Client: The target is the DNA-binding transcriptional regulator BolA, from Gammaproteobacteria: MMQQQIEQKLSALSPTFIEVVNESHMHHVPPGSQTHFKAIVVSAEFEGKRPVARHQMVYRLLAEEMAQQVHALALHTYTPQEWESAQDDVPDSPVCKG

The starting nanobody is: QVQLVETGGGLVQPGGSLRLSCTASGFTMDEYFLHWVRQAPGKGLEWLSGIFGEEGLTFYADSVKGRFTISRDNAKNTLYLQMNSLQPDDTAVYFCAKDDGGSFDGDADYWGQGTQVTVSS

Backbone model:
Amino acid sequence: MMQQQIEQKLSALSPTFIEVVNESHMHHVPPGSQTHFKAIVVSAEFEGKRPVARHQMVYRLLAEEMAQQVHALALHTYTPQEWESAQDDVPDSPVCKG
Amino acid sequence: QVQLVETGGGLVQPGGSLRLSCTASGFTMDEYFLHWVRQAPGKGLEWLSGIFGEEGLTFYADSVKGRFTISRDNAKNTLYLQMNSLQPDDTAVYFCAKDDGGSFDGDADYWGQGTQVTVSS
């Protein structure tokens, strides 16, 4: 499954927390697509790095997956300290109340 | 305001080559994921290629790998798609698209008007 492949590849960042969700059905793509994913990745490897650099680290690890069928990966990258501070602001939604 | 304008489409014979350009404004190209997408007559959207980040990491659909090359000139705010070995089933409207933020958790809401590519004898 593409989700498990992504999780295995991201283990190279020694994450303290990771969540990968297939969100293809929430986009205007064919049914059954595995083309859109959300990932929350918490890793000390992100310390001192700006978001674009963190995202490059993730996308480089996933180059094979992006070349095959993953066309979009919504990334939420945190250091462990940022994660403790940011829990109220983490996009968790499709469940957000109006 | 974000704008994307595709140019370079046209009529080409099978086996030919064409280079598409997408001139962008309103954002810094190397901070966002940028894509080429096409729509053949009567078909849905097909993602072709993407580029991301200051390093310019490039990604290709298997269907175009080896034939198409994405590139970017950040100084000119222009994205390119070099298309080689074109065949009739490459006939489509080609769009460039920009994802939001440094995180792709919404729609690619910024699209150009598209440029027509027709591959025919």

Consultant: All structures and binding outcomes here are computed predictions, not measurements.

Client: Numbering sequentially along each chain, take Phe59→Asp in the binder's CDR2 loop. The starting design, our baseline, has no reliable pose, so its contacts are unknown. How does this variant stack up?

Consultant: Behind the baseline on predicted binding. Its pose is also uncertain, so contacts cannot explain the drop.

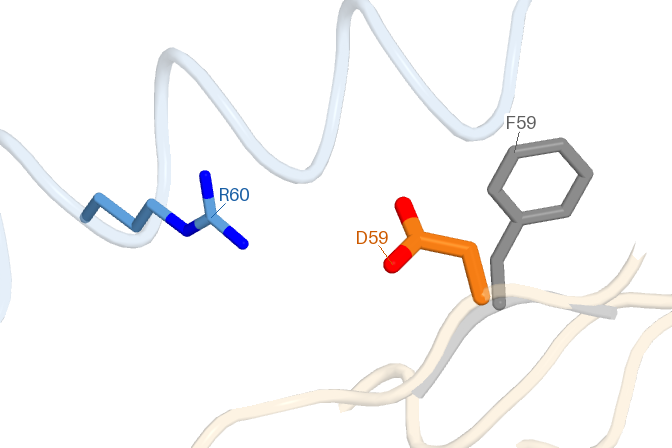
Phe59→Asp is shown near target Arg60, with the old side chain gray, the new one orange and target residues blue. Each close-up shows one of several predicted models, with close polar atoms joined by dashes; a bond that most other predictions lack is treated as absent in the text.

Client: Does Leu57→Glu, also in CDR2, make the binder stick better?

Consultant: No, predicted binding stays roughly where it was. The placement remains unresolved, and the baseline stands.

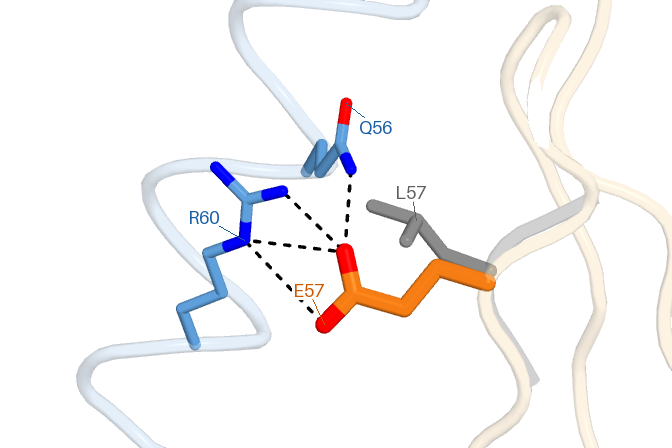
Leu57→Glu is shown with target Gln56 and Arg60.

Client: Does combining Gly53→Gln, Leu57→Gln and Phe59→Trp in that loop hurt binding?

Consultant: Yes, it is predicted to hurt. With no dependable pose and three simultaneous substitutions, none can be singled out.

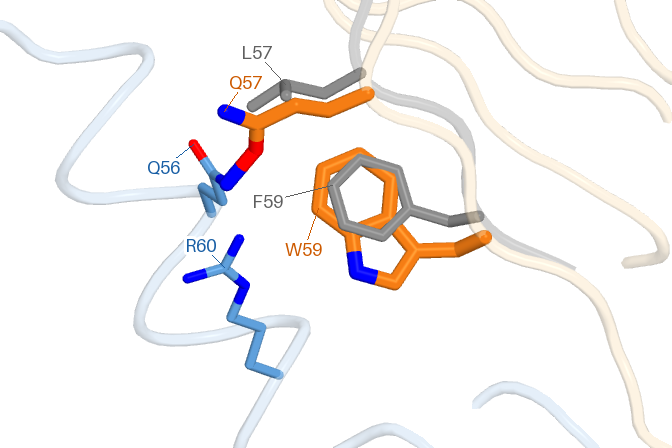
Phe59→Trp and Leu57→Gln are shown with target Gln56 and Arg60.

Client: Is Glu55→His, which removes a negative charge from CDR2, favourable or unfavourable?

Consultant: Unfavourable, by prediction. The charge may matter, but neither structure is certain enough to show a partner for it.

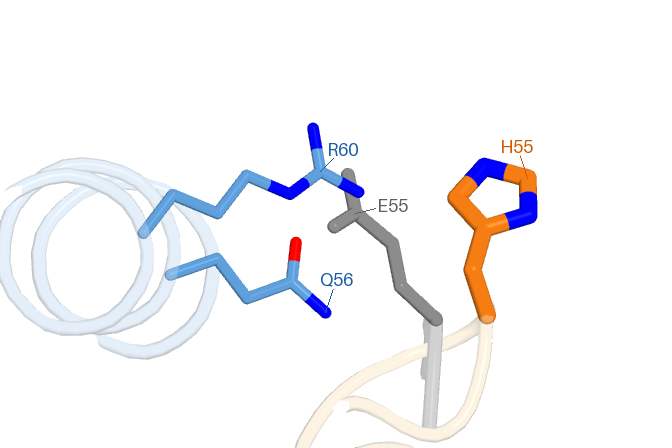
Glu55→His is shown beside target Gln56 and Arg60.

Client: How does a CDR2 variant with Phe52→Tyr, Glu54→Leu and Leu57→Ile compare with the baseline?

Consultant: It falls behind in computed binding. There is again no trustworthy pose to explain why, and the starting design stays.

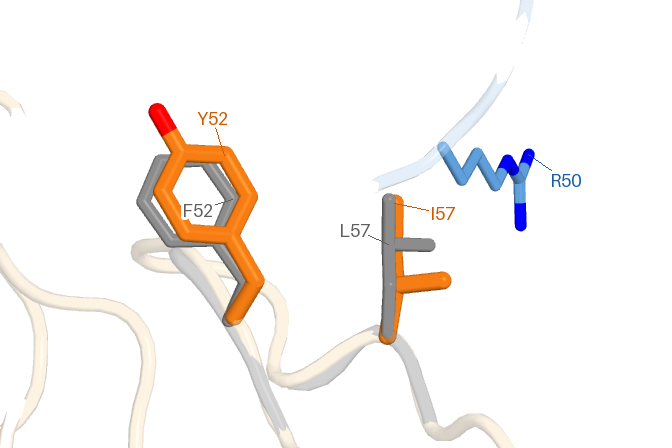
Phe52→Tyr and Leu57→Ile are shown with target Arg50.

Client: In CDR3, Asp99 likewise has no known contacts. Does Asp99→Asn improve the binder's hold?

Consultant: Yes, predicted binding improves, and this becomes the baseline. The binder now has a credible pose, yet Asn99 makes no consistent contact with the target. Replacing a charged carboxylate with a similarly sized neutral amide may help indirectly, perhaps through the shape of the loop, but the contacts do not establish that.

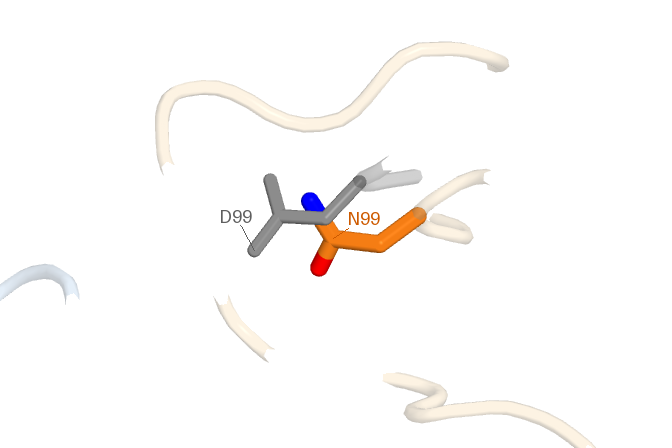
Asp99→Asn is shown, with no target residue near enough to draw.

Client: In this baseline, binder Gly53 only grazes target Val52 and Gln56. Does Gly53→Gln alone hurt?

Consultant: Yes, predicted binding suffers badly, and the pose becomes uncertain. Glycine has no side chain and permits unusual backbone angles, so glutamine may crowd the target helix or distort CDR2.

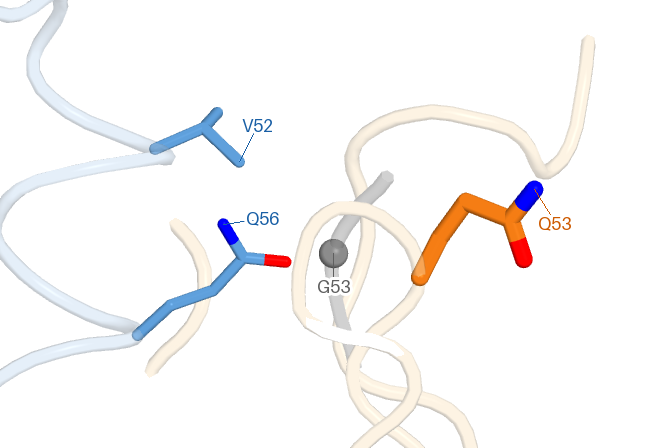
Gly53→Gln is shown with target Val52 and Gln56.

Client: Consider Phe33→Asn, Glu55→Arg and Phe104→Ile together. Phe33, in CDR1, rests against target Tyr59 and Met66. Glu55 lies against target Gln56, hydrogen-bonds to it through the binder backbone, and forms a salt bridge with Arg60. Phe104, in CDR3, contacts target Tyr59, Met66 and His71, while its backbone bonds to Tyr59 and the Leu73 backbone. Favourable or unfavourable?

Consultant: Strongly unfavourable in the prediction, with no reliable pose left. Losing aromatic packing and putting a positive charge near target Arg60 could both contribute, though their shares cannot be separated.

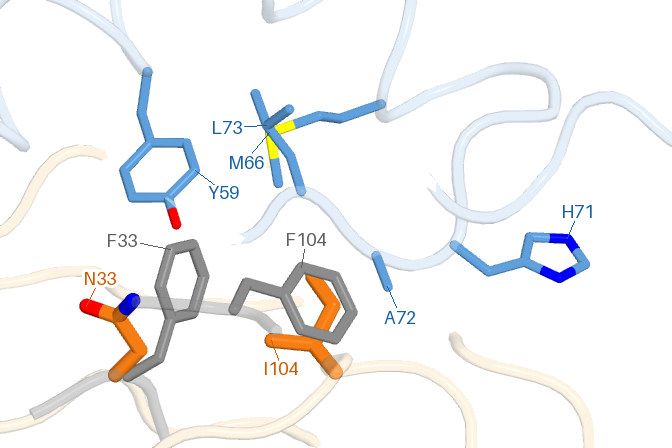
Phe104→Ile and Phe33→Asn are shown with target Tyr59, Met66, His71, Ala72 and Leu73.

Client: Ser103 in CDR3 sits against target Tyr59 and Leu75. Where does Ser103→Phe stand against the baseline?

Consultant: Behind it on modelled binding. The ring only brushes target Tyr59, His71 and Leu73. Elsewhere, binder Asp62 loses its packing and backbone hydrogen bond with target Ala67, and binder Gly102 loses its backbone bond to target His55. The bulky ring probably shifts the binder without finding a pocket.

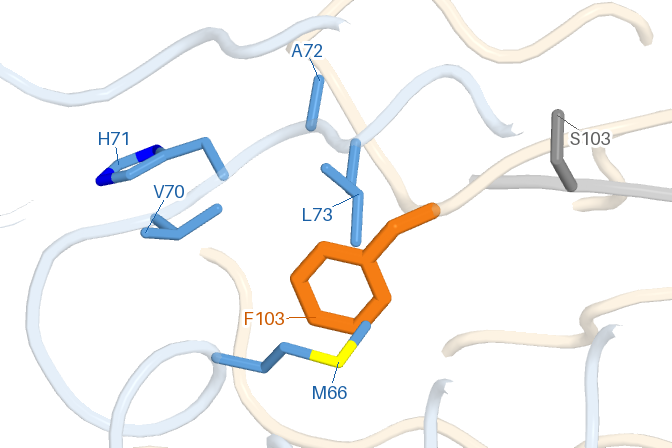
Ser103→Phe is shown with target Met66, Val70, His71, Ala72 and Leu73.

Client: Does Phe104→Gly, removing the ring that meets target Tyr59, Met66 and His71, make the binder stick better?

Consultant: No, predicted binding gets worse, and the placement is no longer clear. Glycine can still form backbone hydrogen bonds, so the likely cost is lost packing, a floppier loop, or both.

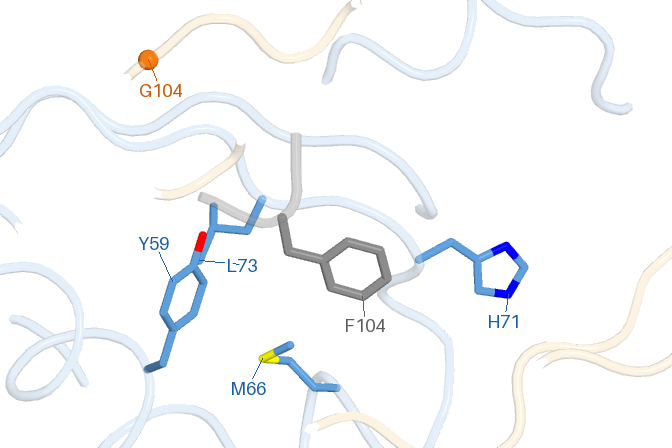
Phe104→Gly is shown with target Tyr59, Met66, His71 and Leu73.

Client: Binder Phe52 lies against target Val52, His55, Gln56 and Tyr59, and binder Phe59 against target Tyr59, Ala63 and Met66. Phe104 sits as before. Do Phe52→Lys, Phe59→Met and Phe104→Met together hurt?

Consultant: Yes, the predicted loss is large, and no convincing pose remains. Flexible chains, one of them charged, are probably poor replacements for the flat rings surrounding target Tyr59. This variant does not show which ring matters most.

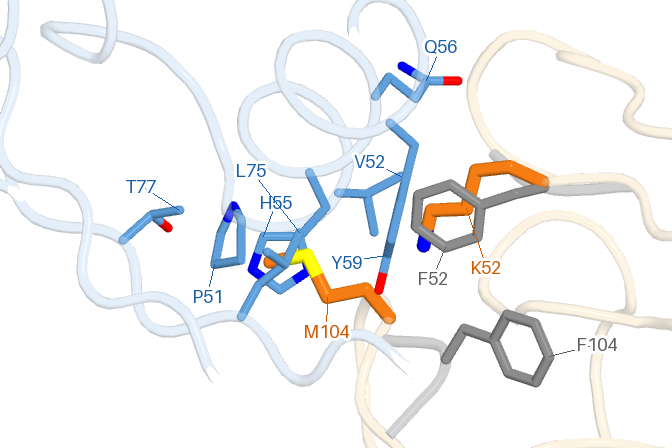
Phe104→Met and Phe52→Lys are shown with target residues including Val52, His55, Gln56, Tyr59 and Leu75.

Client: Is Phe59→Met on its own favourable, at that contact with target Tyr59, Ala63 and Met66?

Consultant: It is predicted to be very unfavourable, and the pose is again unreliable. Methionine is hydrophobic too, which suggests that this position also depends on shape or rigidity.

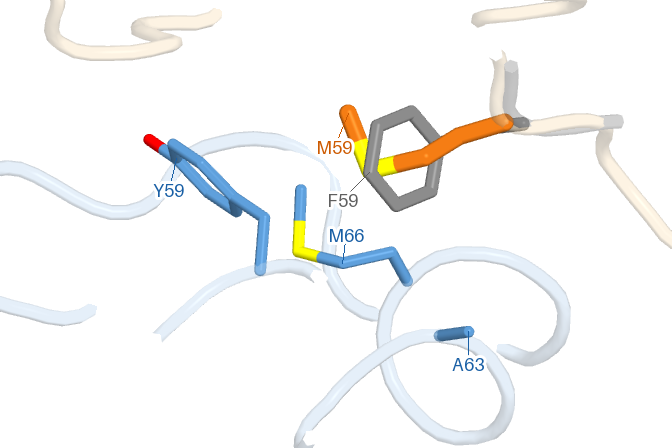
Phe59→Met is shown with target Tyr59, Ala63 and Met66.

Client: Take Glu54→Asp, Phe59→Ile and Gly102→Tyr. Glu54 has a salt bridge to target Arg50 and a backbone hydrogen bond to Gln56. Phe59 covers the patch just described, and the Gly102 backbone bonds to target His55. How does this variant stack up?

Consultant: Ahead on predicted binding, so all three join Asn99 in the baseline. Asp54 lacks the salt bridge but bonds to target Gln56 through both side chain and backbone. Ile59 meets target Ala63, Met66 and Ala67. Tyr102 lies across target Pro51, Val52 and His55, with its backbone bonding to Tyr59.

Elsewhere, binder Asp105 gains contact with target Ala72, and binder Gly106 pairs with the backbone of target His71. Binder Leu57 moves from target Gln56 to Tyr59, and binder Asp62 lets go of target Ala67. A ring covering helix surface that glycine cannot reach is a plausible benefit, but no substitution is isolated here.

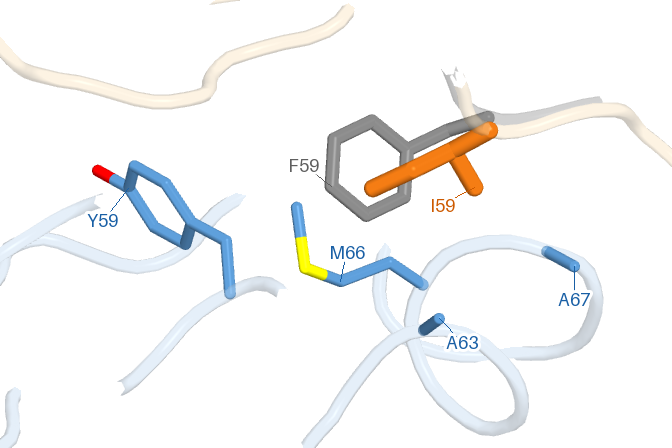
Phe59→Ile is shown with target Tyr59, Ala63, Met66 and Ala67.

Client: Now Ile59→Phe, Tyr102→Glu and Asp105→Gly. The old residues touch the target around Met66, around Val52 and at Ala72, respectively. Does the binder stick better?

Consultant: No, predicted binding is far worse. Phe59 contacts target Tyr59, Ala63 and Met66. Glu102 keeps target His55 and the backbone bond to Tyr59 but loses Pro51 and Val52, while Gly105 merely skims target His71 and Ala72. Backbone bonds from binder Phe104 to target Tyr59 and from binder Asp107 to target His71 disappear, although binder Asp62 regains its bond to target Ala67 and binder Leu57 returns to target Gln56. The losses cluster in CDR3, suggesting that this loop sits less securely.

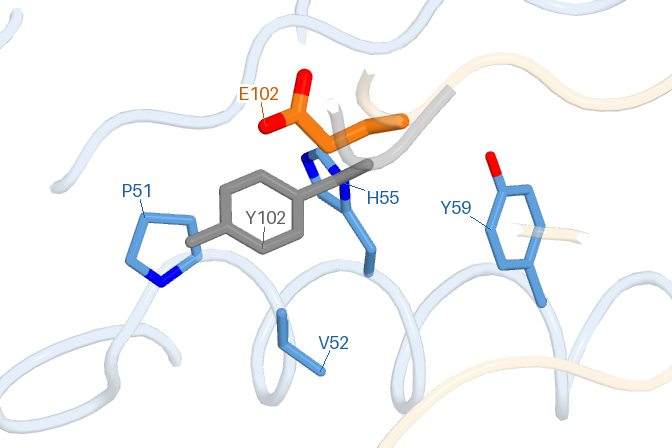
Tyr102→Glu is shown with target Pro51, Val52, His55 and Tyr59.

Client: In the present baseline, binder Glu55 engages target Gln56 and pairs with Arg60. Does Glu55→His hurt here?

Consultant: Yes, severely, according to the prediction. The histidine hardly reaches target Gln56, and the salt bridge is gone. Binder Asp54 also loses its side-chain bond to target Gln56, and binder Asp107 its bonds to target His71. A mostly neutral histidine cannot replace the charge pair, which may help hold the wider interface in register.

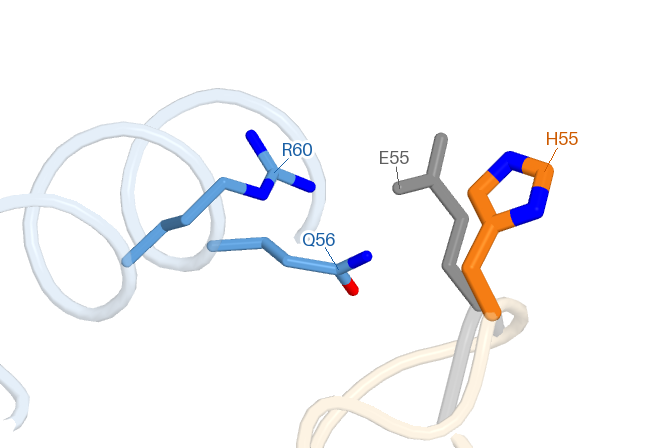
Glu55→His is shown with target Gln56 and Arg60.

Client: What of Phe52→His, Asp54→Gln and Tyr102→Leu? Phe52 lies along the target helix from Val52 to Tyr59, Asp54 bonds to target Gln56, and Tyr102 covers target Pro51, Val52 and His55. Favourable or unfavourable?

Consultant: Markedly unfavourable for computed binding, with no dependable pose. A more polar ring at 52, a longer neutral chain at 54 and the missing ring at 102 could each spoil the fit.

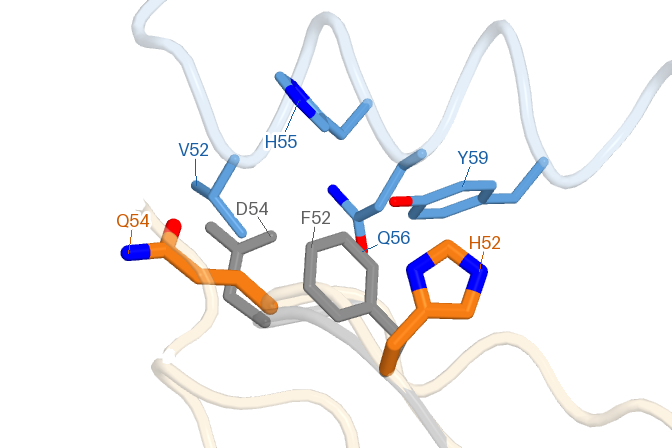
Phe52→His and Asp54→Gln are shown with target Val52, His55, Gln56 and Tyr59.

Client: Along that same helix, beside binder Phe52, Gly53 lightly touches target Val52 and Gln56, and Leu57 leans on target Tyr59 and Arg60. How does the combination of Phe52→Asn, Gly53→Leu and Leu57→Tyr compare with the baseline?

Consultant: Far behind in predicted binding, and its placement is uncertain. It removes a packing ring and adds bulk nearby, which may ruin the match between CDR2 and the helix.

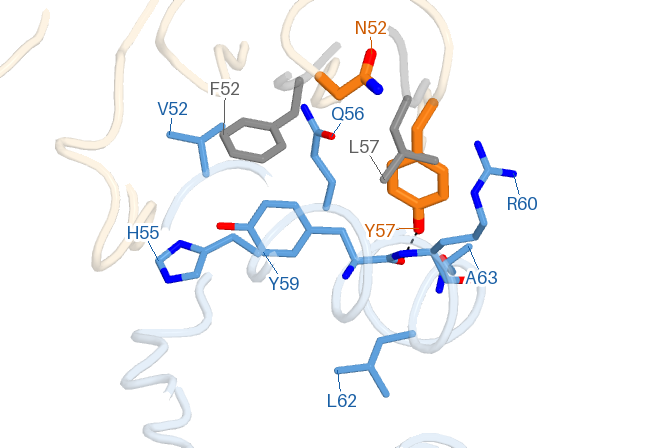
Leu57→Tyr and Phe52→Asn are shown with target residues including Val52, His55, Gln56, Tyr59 and Arg60.

Client: Binder Ile59 touches target Ala63, Met66 and Ala67. Does Ile59→Phe alone improve binding?

Consultant: Yes, it improves predicted binding and becomes the baseline. The ring trades target Ala67 for Tyr59 while keeping Ala63 and Met66, and binder Leu57 shifts from target Tyr59 to Gln56. Contact between the aromatic rings probably suits this patch.

This also implies that the earlier gain with isoleucine comes from Asp54, Tyr102 or both. Likewise, the loss when Ile59→Phe accompanies Tyr102→Glu and Asp105→Gly points to one or both of those CDR3 substitutions.

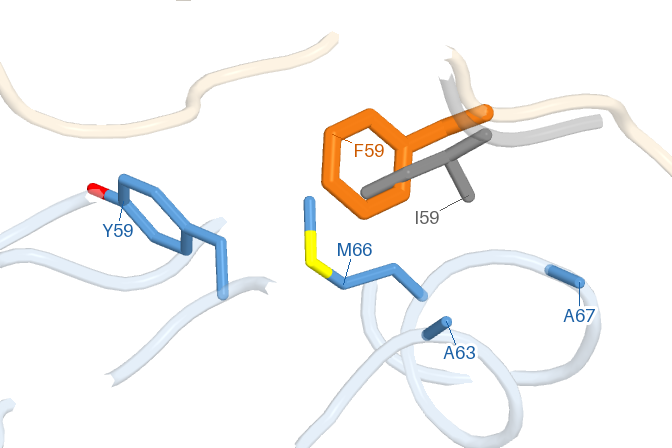
Ile59→Phe is shown with target Tyr59, Ala63, Met66 and Ala67.

Client: With binder Phe59 against target Tyr59, Ala63 and Met66, does Phe59→Tyr hurt?

Consultant: Yes, predicted binding drops sharply. The new ring keeps the same partners and even adds a hydrogen bond to the backbone of target Tyr59, so the contacts do not explain the result. Burying the hydroxyl may cost more than that bond repays. Phenylalanine stays.

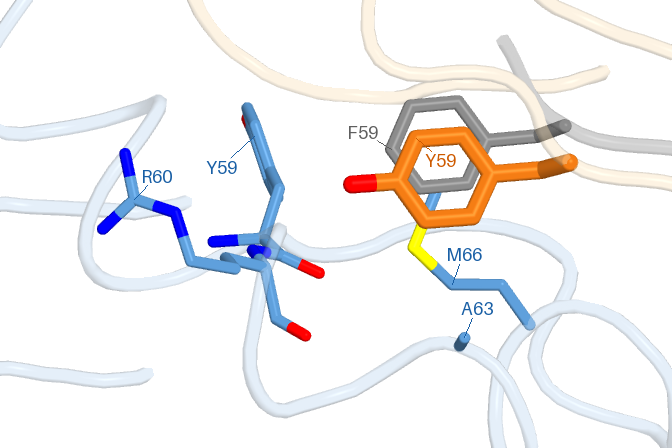
Binder Phe59→Tyr is shown with target Tyr59, Arg60, Ala63 and Met66.

Client: Which design ranks best overall?

Consultant: The one carrying Glu54→Asp, Asp99→Asn and Gly102→Tyr, with Phe59 as in the start. Its predicted binding is far better than the starting design's, and its interface is modelled with confidence. Its sequence is: QVQLVETGGGLVQPGGSLRLSCTASGFTMDEYFLHWVRQAPGKGLEWLSGIFGDEGLTFYADSVKGRFTISRDNAKNTLYLQMNSLQPDDTAVYFCAKNDGYSFDGDADYWGQGTQVTVSS

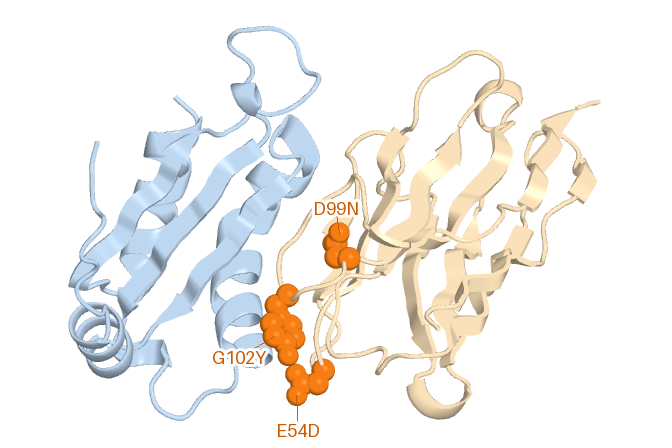
The whole final complex is shown with the target pale blue, the binder pale orange and side chains differing from the start as orange spheres.

Client: What does this target want from a binder?

Consultant: The predictions favour aromatic packing around target Tyr59, supplied by binder Phe33, Phe52, Phe59 and Phe104. The evidence is clearest at binder position 59, where phenylalanine outranks isoleucine, methionine, aspartate and tyrosine. Phe104 also has support from a single substitution, whereas Phe33 and Phe52 change only in combinations. Binder Tyr102 extends the packing over target Pro51, Val52 and His55.

Beside that patch, they favour acidic residues in CDR2. In the best design, binder Asp54 bonds to target Gln56 and now forms a salt bridge with Arg50, while binder Glu55 pairs with target Arg60. CDR3 adds hydrogen bonds along a target strand and its adjoining loop: Ser103 to the backbone of target Leu75, Phe104 to that of target Leu73, and Gly106 and Asp107 to target His71.

They also favour keeping binder Gly53 and Ser103 small, and asparagine over aspartate at 99, despite its lack of steady target contact. The changes to avoid are stripping out the aromatic rings, removing the negative charge at binder position 55, and adding a hydroxyl to binder Phe59, even though it offers an extra hydrogen bond.